Biochemist: What is the starting design, and how does it sit on its target?

The target, bacterial dihydrofolate reductase: MSVVLIAALGRNRVIGRDNDLPWRIREDLAHFKQLTLGHTLVMGRKTYDSIGRPLPGRRTVVITRQTEWSTPGVEVAHSLDDALKLADGNDVFVAGGGEIYRLALPSADRLELTEVDQSPAGDVTFPELDPTAWTETAREPHDGFSFVSYVRA

The starting 91-residue minibinder: MNEKDYNVVMQLPFIVGQMDPSEEKKMDEQEKLIDKIAKLLKKPDYEKDADKIEKYLDQIIEIASDLPPMFKEAFESTKELALKNIKEALQ

Backbone model:
Amino acid sequence: MSVVLIAALGRNRVIGRDNDLPWRIREDLAHFKQLTLGHTLVMGRKTYDSIGRPLPGRRTVVITRQTEWSTPGVEVAHSLDDALKLADGNDVFVAGGGEIYRLALPSADRLELTEVDQSPAGDVTFPELDPTAWTETAREPHDGFSFVSYVRA
Amino acid sequence: MNEKDYNVVMQLPFIVGQMDPSEEKKMDEQEKLIDKIAKLLKKPDYEKDADKIEKYLDQIIEIASDLPPMFKEAFESTKELALKNIKEALQ
Repeated sequence: MSVVLIAALGRNRVIGRDNDLPWRIREDLAHFKQLTLGHTLVMGRKTYDSIGRPLPGRRTVVITRQTEWSTPGVEVAHSLDDALKLADGNDVFVAGGGEIYRLALPSADRLELTEVDQSPAGDVTFPELDPTAWTETAREPHDGFSFVSYVRA
Repeated sequence: MNEKDYNVVMQLPFIVGQMDPSEEKKMDEQEKLIDKIAKLLKKPDYEKDADKIEKYLDQIIEIASDLPPMFKEAFESTKELALKNIKEALQ
């Protein structure tokens, strides 16, 4: 089982602002789909709410402290460890938000980041990476952003 | 602008993003309609434009009519929630 963090972030590590994305990049949505299709997605409840529904072709696990929260097509976990147990040895893509990324980072084997060439205002950030702990293995530049892969050093 | 109404409408790009890349023309048309709705929702009296917002949502749904049914269903579900919220704001 690999634990992969997948995120889009600005130069200032902003990944979102309250109830809005600071960018809308069609190539990033396509890249996200390509990487995650057929796999398990793990996310926080706020991130799930912003998408509004389970994404087709992916097994969706939502982490929430709310004991009675449920919705059709979604498995619910009350901790990261429980979410990883639900994946039952399959690869896991962690799709945010900021708190969930911070919880998952110690368990992460890989990062699949979209590094956007912007520094927008925002109150939600991706955790700071220790550059000695993560090795860049691929970089695909595009106009205004890059798809960048990391593995744990 | 009411962030609740805006947030519901901004679920639409995620639905569009799941479409097959071969549907690029339909995706372009739908994104233009989403932008028109978003522009109306930024106005302080956007509730008066509920009929226009509904018309744009109906056009997004019609564009999806020959796609796998899950897309039309997703757009319709989002339309129902968006209009319910806007109608509540009128009351």

Structural biologist: Every structure and outcome here is predicted rather than measured, and real binding may differ. The binder's first helix lays F14 against target L21, L29 and I51, flanked by hydrogen bonds from Q11 and Q18. Its second helix offers acidic side chains to target R24 and R26, and its fourth meets target R53 and P56. Each round edits the best design so far, the template.

Biochemist: Binder E31, in the second helix, forms a salt bridge with target R26. Does E31->W do anything to binding at all?

Structural biologist: Yes, it is predicted to strengthen it, and W31 enters the template. The ring lies against target R24, R26 and L29, and binder M10 now reaches R24. Covering the leucine and the arginines' hydrocarbon stems probably outweighs the lost charge pair.

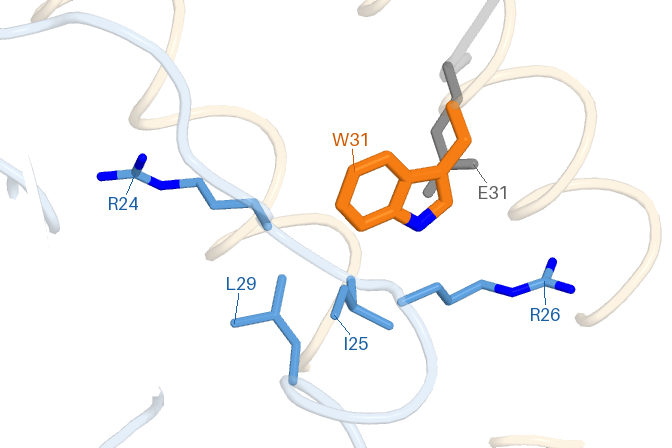
E31->W beside target R24, I25, R26 and L29, with the old side chain gray, the new one orange and target residues blue. Here and below, any dashes link polar atoms that lie close in one sampled model; the text counts only contacts that most of the models share.

Biochemist: Binder Q18 touches target L55 and hydrogen-bonds to R58 and, through its backbone, K33. Tell me plainly whether Q18->L helps or harms.

Structural biologist: It harms predicted binding greatly, leaving no reliable placement for the binder. Leucine's side chain cannot hydrogen-bond to target R58, which may be why.

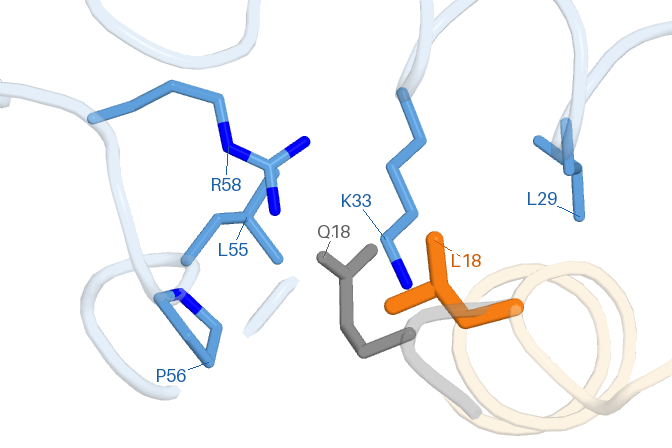
Q18->L with target L29, K33, L55, P56 and R58.

Biochemist: Explain how Q18->W, at that same glutamine, changes binding.

Structural biologist: It severely erodes modelled binding, and the pose is again uncertain. A bulky ring seems a poor substitute for an oxygen facing target R58.

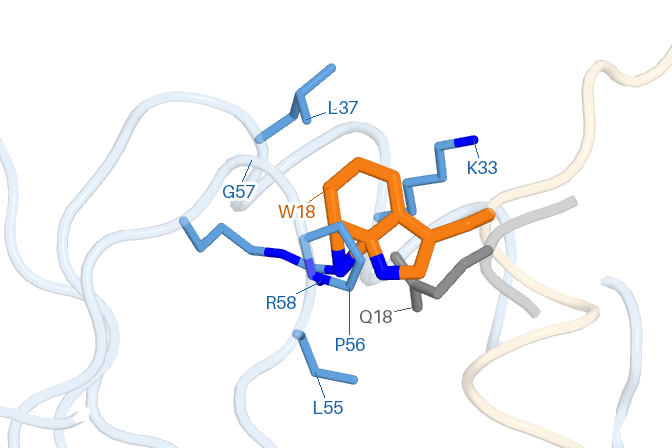
Q18->W with target K33, L37, L55, P56, G57 and R58.

Biochemist: In the template, binder F14 rests against target L29, S50 and I51. Does F14->V with Q18->M affect binding?

Structural biologist: Yes, predicted binding is far weaker, with no trustworthy pose. Valine offers less hydrophobic surface and methionine lacks glutamine's oxygen, but either replacement could be responsible.

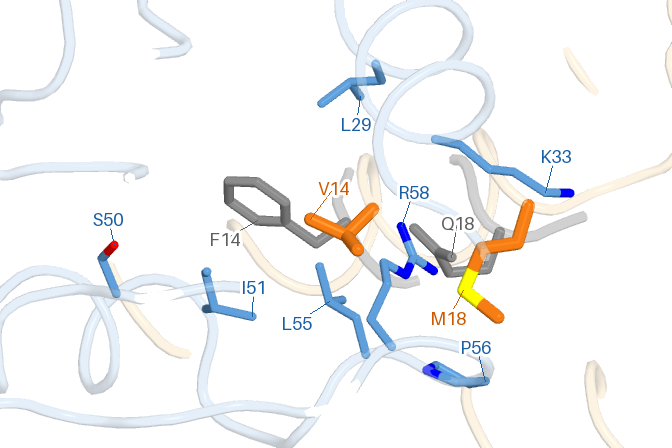
F14->V and Q18->M with target L29, K33, S50, I51, L55, P56 and R58.

Biochemist: Binder P13, in the first helix, touches target R24. Does P13->I help or harm?

Structural biologist: It helps predicted binding greatly and joins the template. I13 keeps target R24 and adds L29. Binder Y6 gains target D20 and L21, although binder M10 leaves R24 and binder E3 nears the like-charged target D49. Isoleucine probably extends the hydrophobic patch, and removing proline may steady the helix.

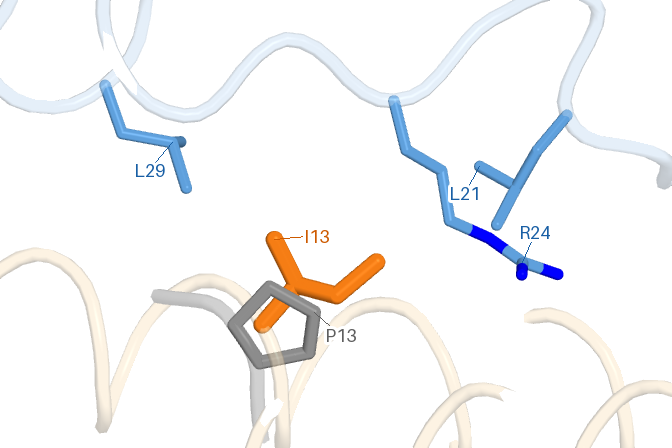
P13->I with target L21, R24 and L29.

Biochemist: Binder A74, in the fourth helix, sits against target R53 and hydrogen-bonds to it through the backbone. How does A74->M change binding?

Structural biologist: It sharply erodes computed binding. M74 still touches target R53, but the hydrogen bond goes. Binder Y6 loses target L21, while binder M27 gains target R26. The longer side chain may keep the arginine from the binder's backbone.

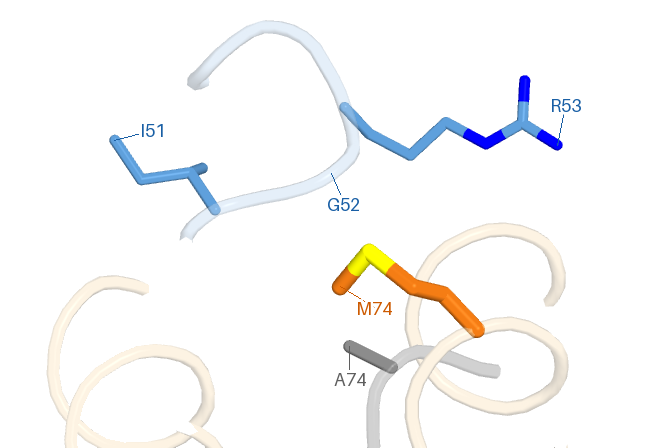
A74->M with target I51, G52 and R53, the old binder laid onto the new pose.

Biochemist: Binder M1 grazes target D18 and N19, while binder Q18 now meets target P56 besides K33, L55 and R58. Does M1->Y with Q18->W do anything?

Structural biologist: Yes, it greatly weakens predicted binding. Y1 touches target D20. W18 keeps the backbone bond to target K33 and lies against R53, L55 and P56, but loses R58. That loss is the likelier cause, since Q18->W also fares badly alone.

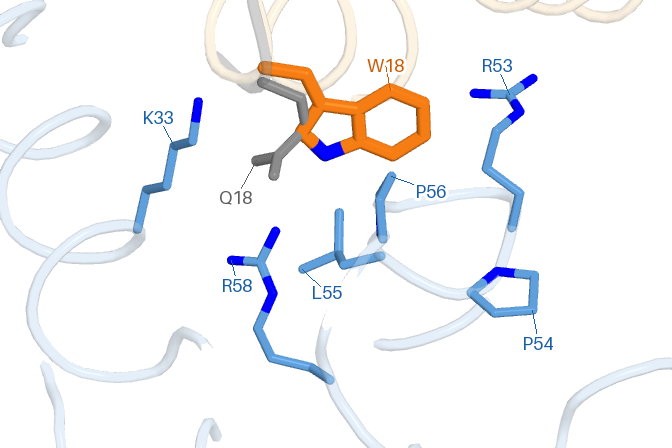
Q18->W with target K33, R53, P54, L55, P56 and R58.

Biochemist: Binder Q11 hydrogen-bonds to the backbone of target D49, shares a backbone-to-backbone bond with S50, and touches I51 and G52. Does Q11->L help or harm?

Structural biologist: It harms modelled binding badly, and no dependable pose emerges. Leucine presumably leaves the target's polar backbone without a side-chain partner.

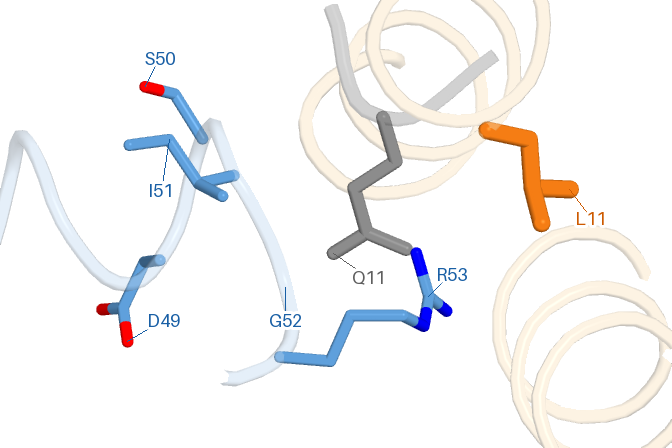
Q11->L laid onto the earlier design's pose, with target D49, S50, I51, G52 and R53.

Biochemist: Binder I15 and A74 both contact target R53. Explain briefly what I15->D with A74->Q does.

Structural biologist: Expected binding falls steeply, with the placement unresolved. Aspartate might seem to suit arginine, but this site may need close nonpolar contact instead. The two effects cannot be separated.

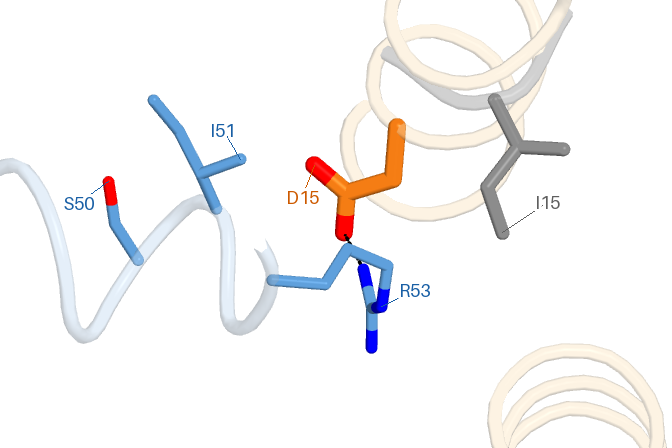
I15->D with target S50, I51 and R53.

Biochemist: Does A74->K alone, beside target R53, affect binding?

Structural biologist: Yes, it is predicted to weaken it greatly, without a credible pose. Charge repulsion may contribute, though added length is what methionine, glutamine and lysine share.

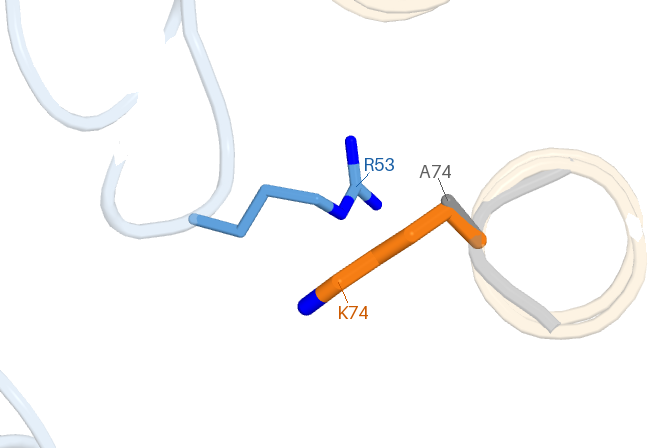
A74->K laid onto the earlier design's pose, with target R53.

Biochemist: Binder N2, in the opening loop, brushes target N19. Does N2->Q help or harm?

Structural biologist: Neither, really, in the prediction, so N2 stays. Glutamine makes the same glancing contact, probably too marginal to matter.

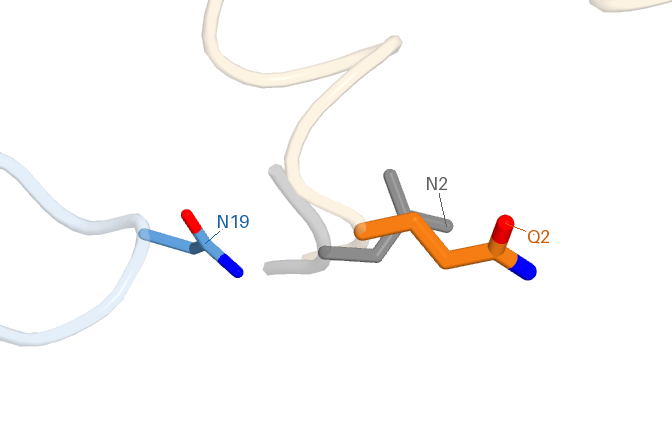
N2->Q with target N19.

Biochemist: Binder Y6, in the first helix, lies against target N19, D20 and L21. How does Y6->S change binding?

Structural biologist: It leaves computed binding about as is, and Y6 stays. Serine only skims target L21, while binder M27 picks up target R26. The ring's contacts appear dispensable.

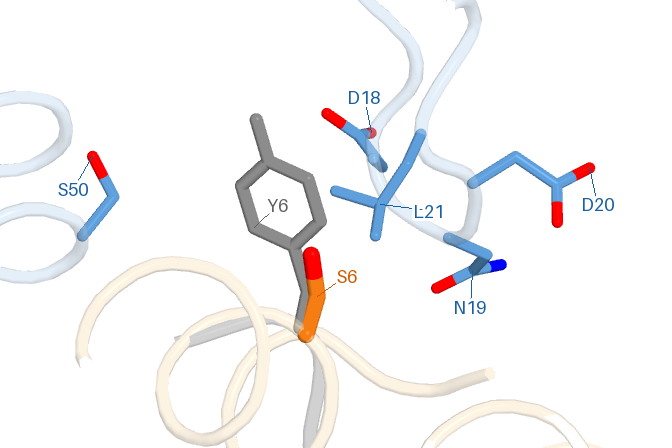
Y6->S with target D18, N19, D20, L21 and S50.

Biochemist: Binder Q18 hydrogen-bonds to target R58, and binder M27, in the second helix, has no lasting contact. Does Q18->E with M27->I do anything?

Structural biologist: Yes, it strengthens predicted binding, and both enter the template. E18 forms a salt bridge with target R58, retains L55, P56 and the backbone bond to K33, and now also leans against K33. I27 has no regular partner. The charge pair is the likely reason, though no variant isolates it.

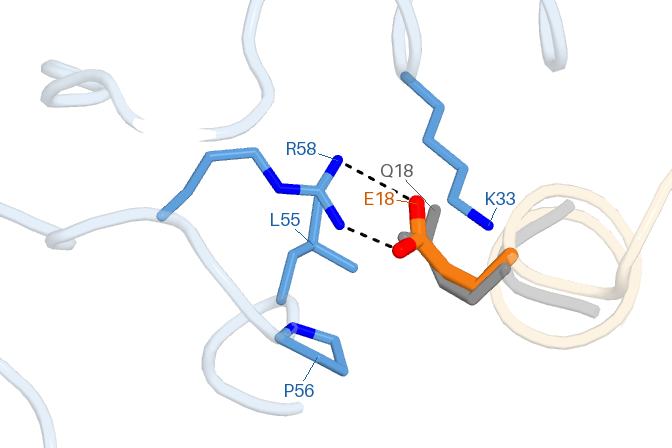
Q18->E with target K33, L55, P56 and R58.

Biochemist: Binder M19, in a loop, grazes target K33, and binder W31 covers target R24, R26 and L29. Tell me whether M19->I with W31->E helps or harms.

Structural biologist: It harms modelled binding severely, leaving the pose in doubt. Losing the ring plausibly costs something, but the starting design docks with E31, so I19 may share the blame.

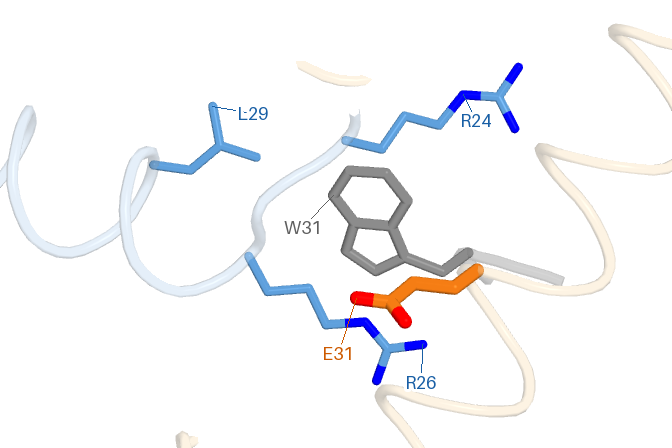
W31->E laid onto the earlier design's pose, with target R24, R26 and L29.

Biochemist: Binder E76, in the fourth helix, makes no consistent target contact. How does E76->K change binding?

Structural biologist: Predicted binding hardly moves, and E76 stays. Lysine finds no partner either, which probably explains it.

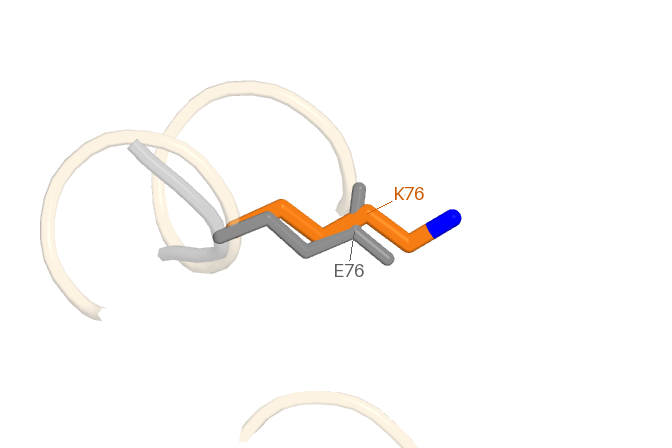
E76->K, with no target residue close enough to draw.

Biochemist: Binder E62, in the third helix, also lacks a regular target contact. Does E62->K do anything?

Structural biologist: Not really, it is computed to be neutral, and the template stands. K62 seems too remote for its charge to matter.

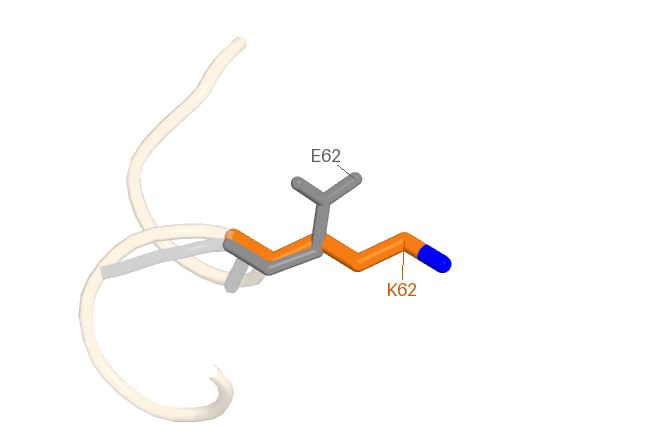
E62->K, with no target residue near enough to show.

Biochemist: Binder Q11 still lies along target D49 to G52. Does Q11->R help or harm?

Structural biologist: It harms predicted binding. R11 keeps the bonds to target D49 and S50 and the contact with G52, but loses I51, and binder T78 loses its hydrogen bond to target R53. Arginine apparently supplies the polarity without glutamine's fit.

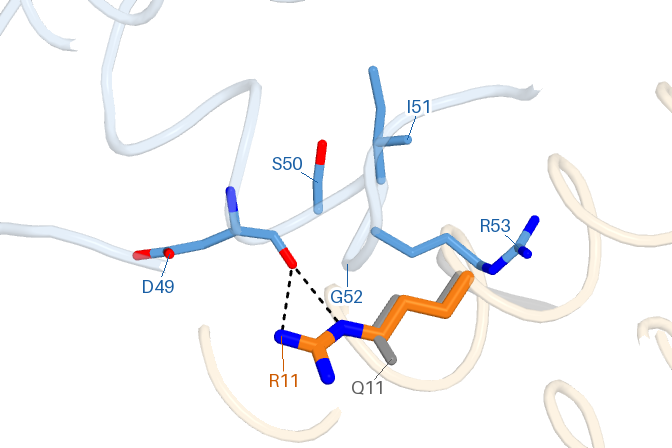
Q11->R with target D49, S50, I51, G52 and R53.

Biochemist: Which design comes out best?

Structural biologist: The one carrying P13->I, Q18->E, M27->I and E31->W. It is predicted to bind far better than the start, with a confidently modelled interface.

Its sequence: MNEKDYNVVMQLIFIVGEMDPSEEKKIDEQWKLIDKIAKLLKKPDYEKDADKIEKYLDQIIEIASDLPPMFKEAFESTKELALKNIKEALQ

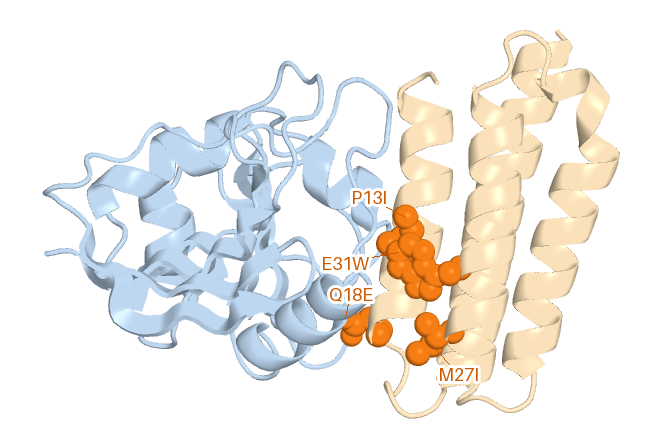
The whole final complex, target pale blue and binder pale orange, with side chains that differ from the start as orange spheres.

Biochemist: So what does this target want from a binder?

Structural biologist: The predictions favor hydrophobic side chains around target L29, supplied by binder I13, F14 and W31. Beside that patch they favor glutamine at binder position 11 for the target's backbone, and an oxygen-bearing side chain at 18, probably best glutamate, for target R58. Target R53 appears to want a small residue at binder position 74, alongside I15 and T78. Binder D28, D35 and K42 form salt bridges with target R26, R24 and D20 respectively, though their worth is untested.

The predictions argue against hydrophobic replacements at binder positions 11 and 18, arginine at 11, and long side chains at 74. Shrinking F14 or charging I15 is suspect, but only from paired edits. Binder positions 2, 6, 62 and 76 tolerate the replacements tried, without gaining from them.